Biochemist: The target is restriction endonuclease subunit R from Chitinophagaceae: MIQIDFPEPSFRLRETAELREIFDPLRKKWLVLTPEEWVRQNLLQWLVQVQQIPAALIALEKMIVVADRKRRFDIVVYNRQHEPWLLIECKAPDIALNDKVLQQALSYLSKVPAQLLMISNGQQHLCWQRQEGTLQLVEQLPSLP

The starting minibinder is: MREYKSPREFLRDVLFGGGSSPADFDFSEEEVDRLLFRYFPWLTPSQFRAMKRFMRRLLRRRR

Co-folded model of the target and the binder:
Amino acid sequence: MIQIDFPEPSFRLRETAELREIFDPLRKKWLVLTPEEWVRQNLLQWLVQVQQIPAALIALEKMIVVADRKRRFDIVVYNRQHEPWLLIECKAPDIALNDKVLQQALSYLSKVPAQLLMISNGQQHLCWQRQEGTLQLVEQLPSLP
Amino acid sequence: MREYKSPREFLRDVLFGGGSSPADFDFSEEEVDRLLFRYFPWLTPSQFRAMKRFMRRLLRRRR
Repeated sequence: MIQIDFPEPSFRLRETAELREIFDPLRKKWLVLTPEEWVRQNLLQWLVQVQQIPAALIALEKMIVVADRKRRFDIVVYNRQHEPWLLIECKAPDIALNDKVLQQALSYLSKVPAQLLMISNGQQHLCWQRQEGTLQLVEQLPSLP
Repeated sequence: MREYKSPREFLRDVLFGGGSSPADFDFSEEEVDRLLFRYFPWLTPSQFRAMKRFMRRLLRRRR
């Protein structure tokens, strides 16, 4: 399990009629502030501010074609060769990361040839590194190649 | 519609932006906790402590 200490939230916020919204700086648009969006934006801040990954290498809610089917991934980090390097699937904080949740997420995450796969609910963070056709749990992200 | 540059600016408006309301309140530790849980229920423990320290500083300067 990776330990993540999220930085203090610095998100832009606004209130509309009955909803609170959060600004997504990568997609440059206002989104409804949901529990899952909160997790996604905290992970984005951590990737940029703590892991120091260039924002240009990060895409949010990206559709990728895998085996002739389109799949949405919450966060995709690319390497400097423009290949998917880290895929992150976000869950709302109250979703337990039990075996069913993990196996369901891994059934499609593992089909993309990314070096790293992460599942996070903002409280628990599981990350696997691909090694010779197998996935191994890691406790830290490697450096961006 | 109101826009805020950060959660800290949002909390400042909650405490002081409504005219007489925040400036007239004696916010206890329990009330600070309630406001943080009401508006930011998904903070991690470390985020919660950081934002609580911020609110305490604002309240001390207004007293």

Structural biologist: Every structure and effect here is predicted, and none is measured.

Biochemist: How would R8D+L43N+Q47K change the binder's predicted engagement with the target?

Structural biologist: Binder Arg8 forms a salt bridge with target Glu8, Leu43 rests on target Pro9 and Trp38, and Gln47 hydrogen-bonds to target Asn42 and the backbone of target Pro7. The variant greatly weakens predicted engagement and has no reliable pose. Placing an acid beside Glu8 may contribute, but the three effects cannot be separated.

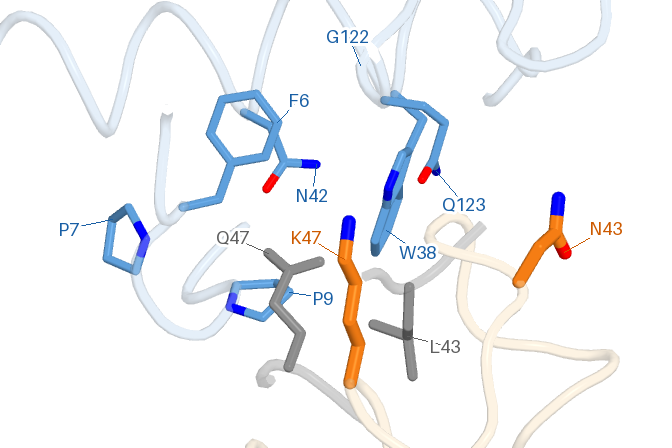
Q47K and L43N are overlaid on the earlier pose near target Pro7, Pro9, Trp38 and Asn42, with old side chains gray, new ones orange and target residues blue. In every panel, a dashed line is a polar contact in that particular model; the text goes by what most predictions agree on, which may be fewer bonds.

Biochemist: Does R8K+Y39E+Q47V leave computed binding unchanged?

Structural biologist: Besides binder Arg8 and Gln47, this replaces Tyr39, whose backbone hydrogen-bonds to target Arg20. Predicted binding falls sharply, and the placement becomes uncertain. Lysine keeps the positive charge, but valine cannot make glutamine's side-chain hydrogen bonds, which is one possible cause.

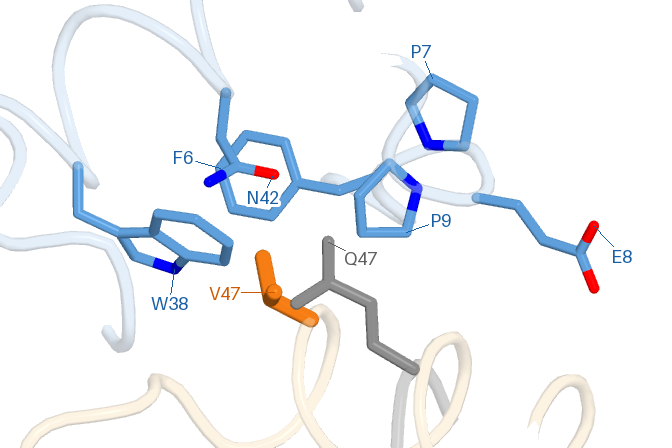
Q47V is shown with target Pro7, Pro9 and Asn42.

Biochemist: Could Y4F cost the binder some of its predicted grip?

Structural biologist: Tyr4, in the binder's strand, pairs backbone to backbone with target Leu13. The modelled grip loosens greatly, with no dependable pose. Phenylalanine lacks only the hydroxyl, which that pairing does not use, so the contacts do not explain this.

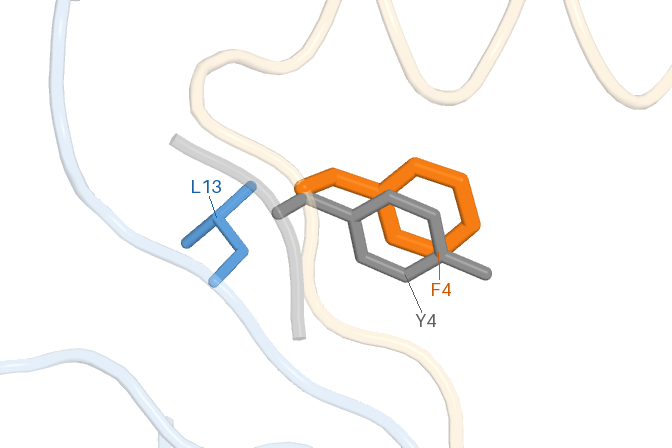
Y4F is shown beside target Leu13.

Biochemist: Is Y4I+P7S+Q47I expected to hold onto the target as well as the incumbent?

Structural biologist: Along with Tyr4 and Gln47, this changes Pro7 in the binder's first helix, which nestles against target Pro9, Ser10, Phe11 and Leu13. It is predicted to hold far less well, without a settled position. Lost nonpolar contact at position 7 or lost hydrogen bonds at 47 could contribute.

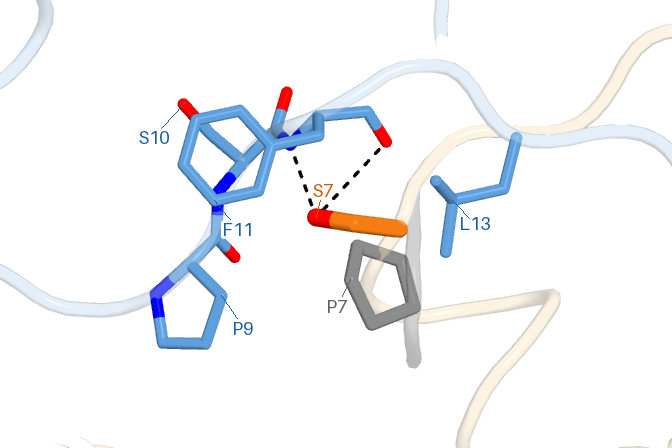
P7S is shown among target Pro9, Ser10, Phe11 and Leu13.

Biochemist: Should I expect K5M to leave binding intact, or change it?

Structural biologist: Binder Lys5 sits in a loop and only grazes target Ser10, Phe11 and Arg12. Expect a large change for the worse, with no trustworthy pose. The mutation removes a charge, but such faint contacts offer no explanation.

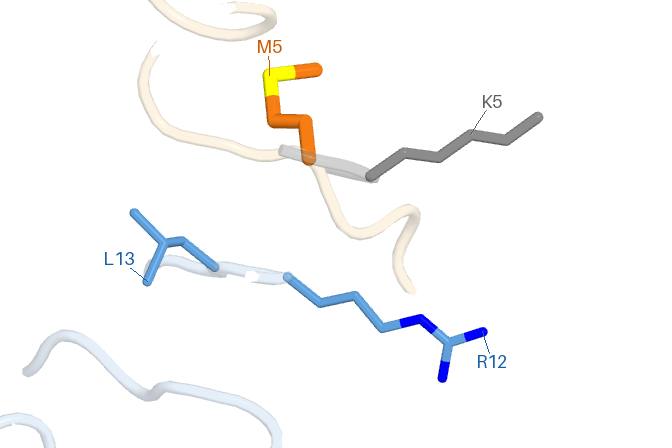
K5M is shown near target Arg12 and Leu13.

Biochemist: Is W42I predicted to bind more tightly or more loosely than the incumbent?

Structural biologist: Trp42, in a binder loop, lies against target Leu33, Thr34, Pro35, Trp38 and Pro93, and its backbone hydrogen-bonds to Trp38. The variant is predicted to bind far more loosely, and its placement is unresolved. Isoleucine is hydrophobic too, but probably cannot span the patch that the broad indole ring covers.

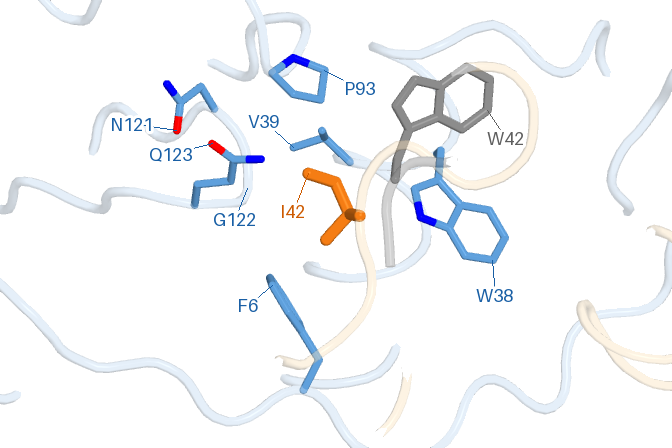
W42I is shown with target Phe6, Trp38 and Pro93.

Biochemist: How would R38E+Q47I+M51I change modelled engagement?

Structural biologist: Binder Arg38, in the second helix, has no lasting target contact, while Met51, near Gln47 in the third, touches target Glu8 and Pro9. Computed engagement is much weaker, with no clear pose. Losing Gln47 is again a suspect, though the charge reversal or the branched residue at 51 may also matter.

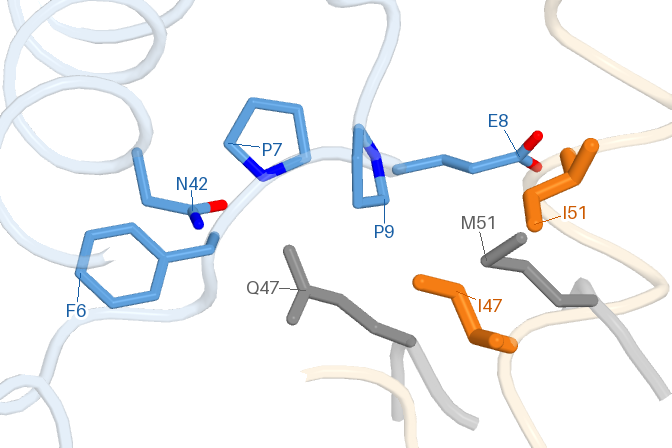
Q47I and M51I are overlaid on the earlier pose near target Pro7, Glu8, Pro9 and Asn42.

Biochemist: Does P7K leave predicted binding unchanged?

Structural biologist: Binder Pro7 fits against target Pro9, Ser10, Phe11 and Leu13. Computed binding drops steeply, leaving no reliable contacts to inspect. A long, charged lysine probably suits this largely nonpolar spot poorly, as the polar serine may have.

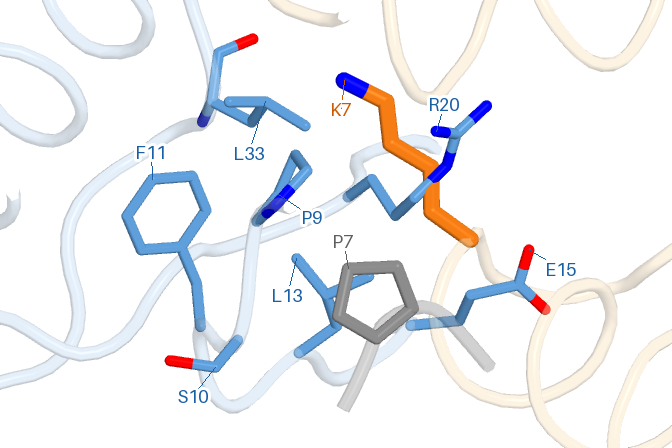
P7K is overlaid on the earlier pose near target Pro9, Ser10, Phe11 and Leu13.

Biochemist: Could R2M+Y4W+S6D cost some of the modelled grip?

Structural biologist: Binder Arg2 and Tyr4 pair with the backbones of target Glu15 and Leu13, and binder Ser6 brushes target Ser10 and Phe11. The predicted grip loosens greatly, and the pose is uncertain. Tryptophan might crowd the strand, but no mutation is isolated here.

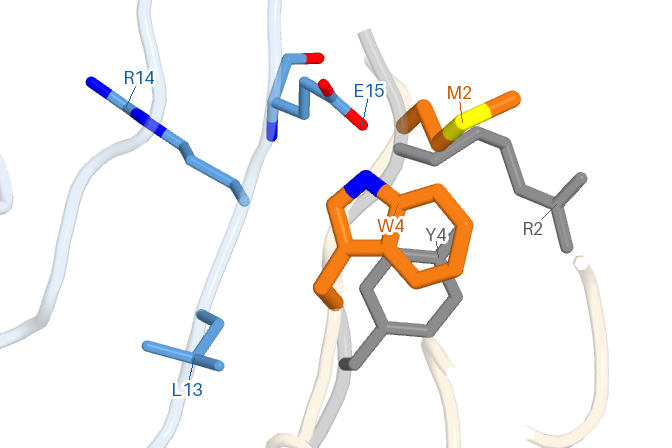
Y4W and R2M are shown along target Leu13, Arg14 and Glu15.

Biochemist: Is Q47N expected to hold on as well as the incumbent?

Structural biologist: Binder Gln47 rests on target Pro9 while bridging the target's Pro7 backbone and Asn42. The variant is predicted to hold far less well and finds no convincing placement. Asparagine keeps the amide but is one carbon shorter, so reach probably matters as well as chemistry. That fits the losses in every other variant replacing this glutamine.

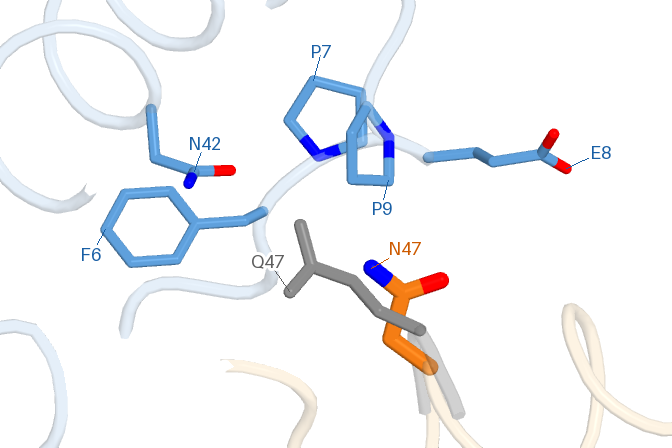
Q47N is overlaid on the earlier pose near target Pro7, Pro9 and Asn42.

Biochemist: Should I expect M1I+R8L+F40P to leave binding intact, or change it?

Structural biologist: Binder Met1 touches target Arg14 and Thr16, Arg8 pairs with target Glu8, and Phe40, in a loop, leans on target Leu13 and Trp38. Expect a large change for the worse, with no firm pose. Leucine cannot form the salt bridge, and proline removes an aromatic ring while constraining the backbone. Either could contribute.

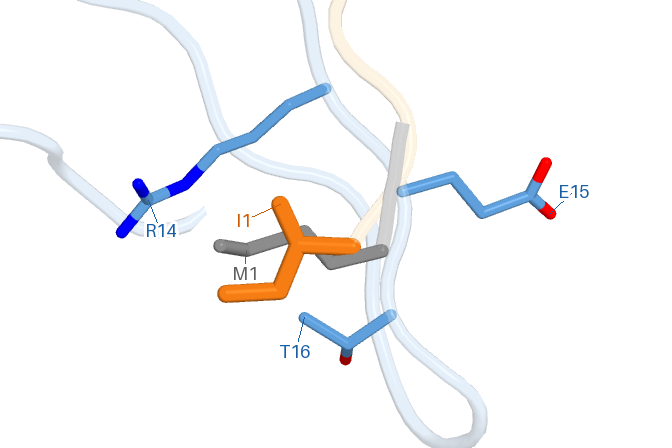
M1I is shown with target Arg14, Glu15 and Thr16.

Biochemist: Is the predicted binding of F10Y tighter or looser than the incumbent's?

Structural biologist: Phe10, in the binder's first helix, only skims target Leu13, Glu15 and Arg20. Predicted binding is tighter, so this variant replaces the starting design as the incumbent. Tyr10 settles against all three and hydrogen-bonds to Glu15, while binder Tyr4 gains packing against Leu13. The added hydroxyl probably anchors the ring where nonpolar and charged surfaces meet.

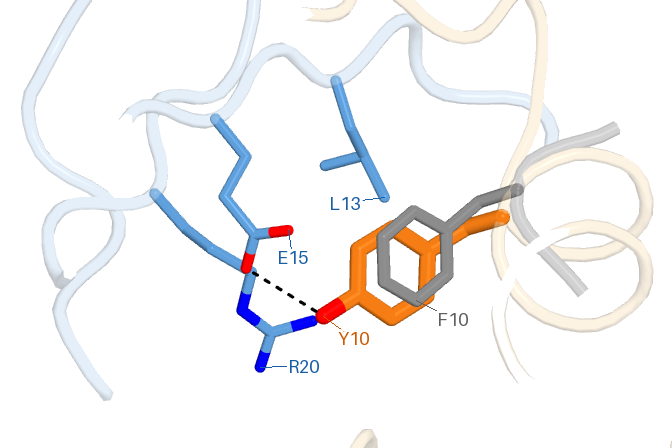
F10Y is shown with target Leu13, Glu15 and Arg20.

Biochemist: With Tyr10 in place, how would Y4F+P7V+F54H change computed engagement?

Structural biologist: Binder Tyr4 now both pairs with and leans on target Leu13, Pro7 touches target Pro9 and Ser10, and Phe54, in the binder's third helix, has no persistent target contact. Predicted engagement strengthens, and all three mutations join the incumbent.

Phe4 keeps the Leu13 contacts and also reaches target Glu15. Val7 touches Pro9 and forms a backbone hydrogen bond with target Phe11, plausibly because valine has the backbone NH that proline lacks. His54 makes no lasting contact either, and binder Leu43 loses touch with Pro9. Since Y4F alone fares so badly in the starting design, its effect seems to depend on the surrounding sequence.

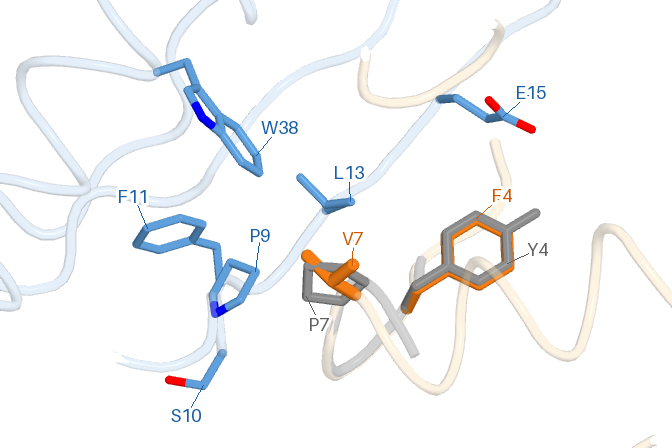
P7V and Y4F are shown with target Pro9, Phe11, Leu13 and Glu15.

Biochemist: Does K5R+F40L+W42P leave modelled binding unchanged?

Structural biologist: Binder Lys5 grazes target Ser10, Phe11 and Arg12, Phe40 meets target Leu13 and Trp38, and Trp42 covers target Leu33, Pro35, Trp38 and Pro93. Predicted binding falls sharply. Arg5 and Leu40 keep their predecessors' partners, but Pro42 has no stable target contact. Elsewhere, binder Phe4 and Tyr10 lose target Glu15 and Arg20 respectively, while binder Val7 and Met51 gain packing against target Phe11 and Pro9. Losing the indole is the likeliest cause, given W42I, though this variant does not isolate it.

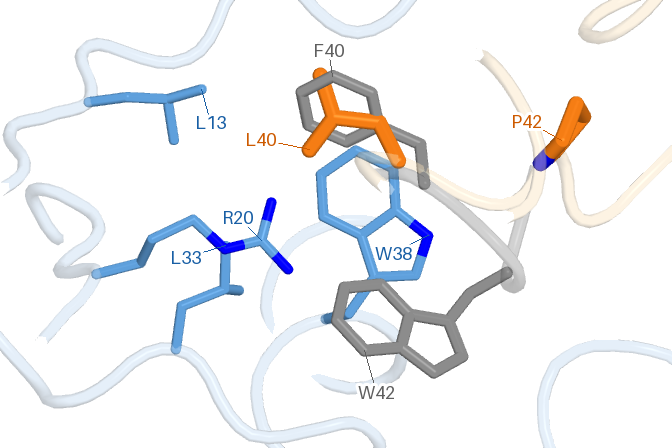
W42P and F40L are shown near target Leu13, Leu33 and Trp38, with the earlier binder overlaid on the new pose.

Biochemist: Could K5R alone cost any predicted grip?

Structural biologist: Binder Lys5 has only those glancing contacts with target Ser10, Phe11 and Arg12. The modelled grip stays about as before, and the incumbent stands. Arginine keeps the charge and the same light touch, which points to the mutations at 40 and 42 for the previous loss.

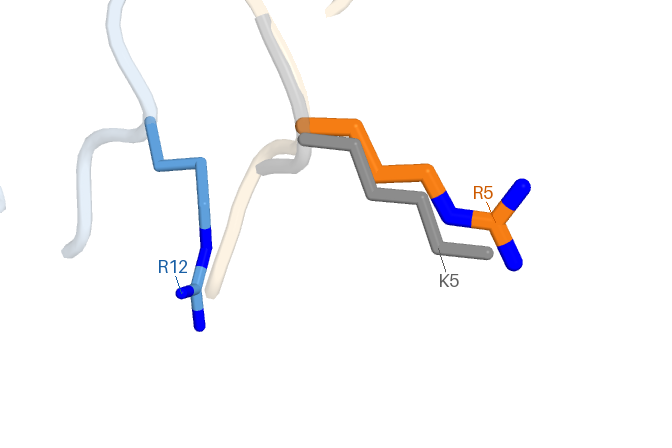
K5R is shown beside target Arg12.

Biochemist: Is R2K expected to hold on as well as before?

Structural biologist: Binder Arg2 pairs with the backbone of target Glu15. The variant is predicted to hold about as well and is not carried forward. Lys2 makes the same hydrogen bond, presumably because that bond uses no side-chain atoms.

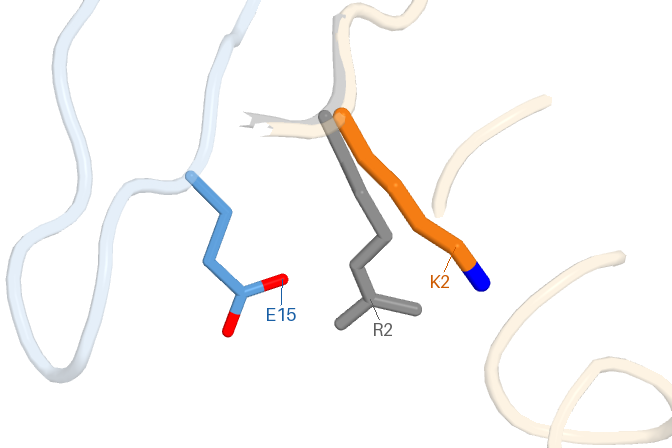
R2K is shown beside target Glu15.

Biochemist: Should I expect M1V+S46R+A50Q to leave binding intact, or change it?

Structural biologist: Binder Met1 touches target Arg14 and Thr16. In the binder's third helix, Ser46 hydrogen-bonds to target Asp5 and Ala50 scarcely reaches target Glu8. Predicted binding stays about the same, so the incumbent remains. Val1 keeps only Arg14, Arg46 forms a salt bridge with Asp5, and Gln50 rests against Glu8. Gains and losses may cancel, or each may be small.

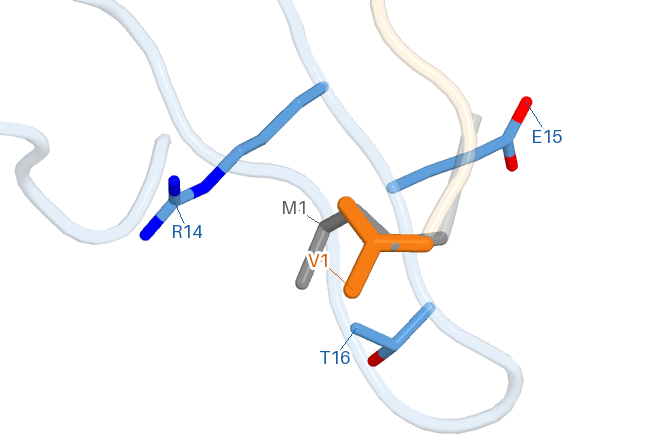
M1V is shown with target Arg14, Glu15 and Thr16.

Biochemist: Does V7P make predicted binding tighter or looser?

Structural biologist: Binder Val7 touches target Pro9 and hydrogen-bonds to the backbone of target Phe11. Predicted binding is looser, so valine stays. The restored proline meets target Pro9 and Ser10 but lacks that hydrogen bond, and binder Phe4 loses target Glu15. This reversal isolates position 7 and suggests that valine accounts for at least part of the earlier gain.

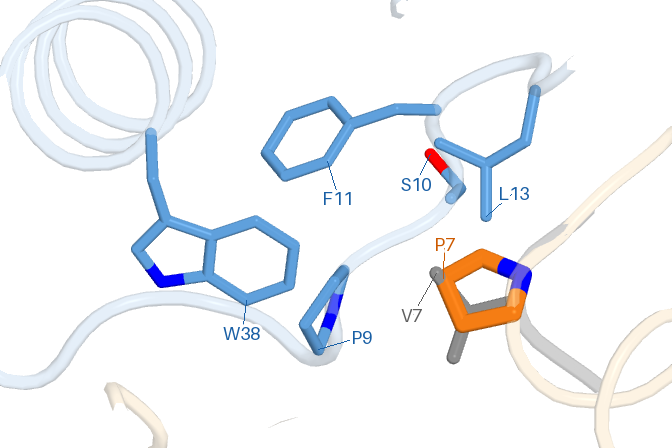
V7P is shown with target Pro9, Ser10 and Phe11.

Biochemist: Which design is best overall?

Structural biologist: The one carrying Y4F+P7V+F10Y+F54H, which has a confidently modelled interface and is predicted to bind far better than the start: MREFKSVREYLRDVLFGGGSSPADFDFSEEEVDRLLFRYFPWLTPSQFRAMKRHMRRLLRRRR

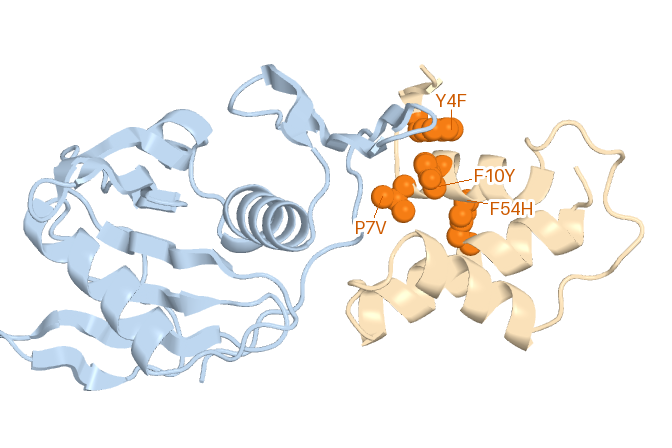
The final complex is shown with the target pale blue, the binder pale orange and the side chains that differ from the start as orange spheres.

Biochemist: What does this target want from a binder?

Structural biologist: The predictions favor a strand whose positions 2 and 4 pair with the backbones of target Glu15 and Leu13. Beside it, they favor a small nonpolar residue with a free backbone NH at 7, facing target Phe11, and tyrosine at 10 to hydrogen-bond with Glu15. Phenylalanine at 4 is supported only alongside the other retained mutations.

They also favor tryptophan at 42 across the patch around target Trp38, and glutamine at 47 to reach target Pro7 and Asn42. Binder Arg8 and Phe40 supply a salt bridge and nonpolar packing, though neither is tested alone. Swapping lysine and arginine at 2 or 5 appears harmless. The predictions argue against shrinking Trp42, shortening or replacing Gln47, and putting lysine at 7 or methionine at 5.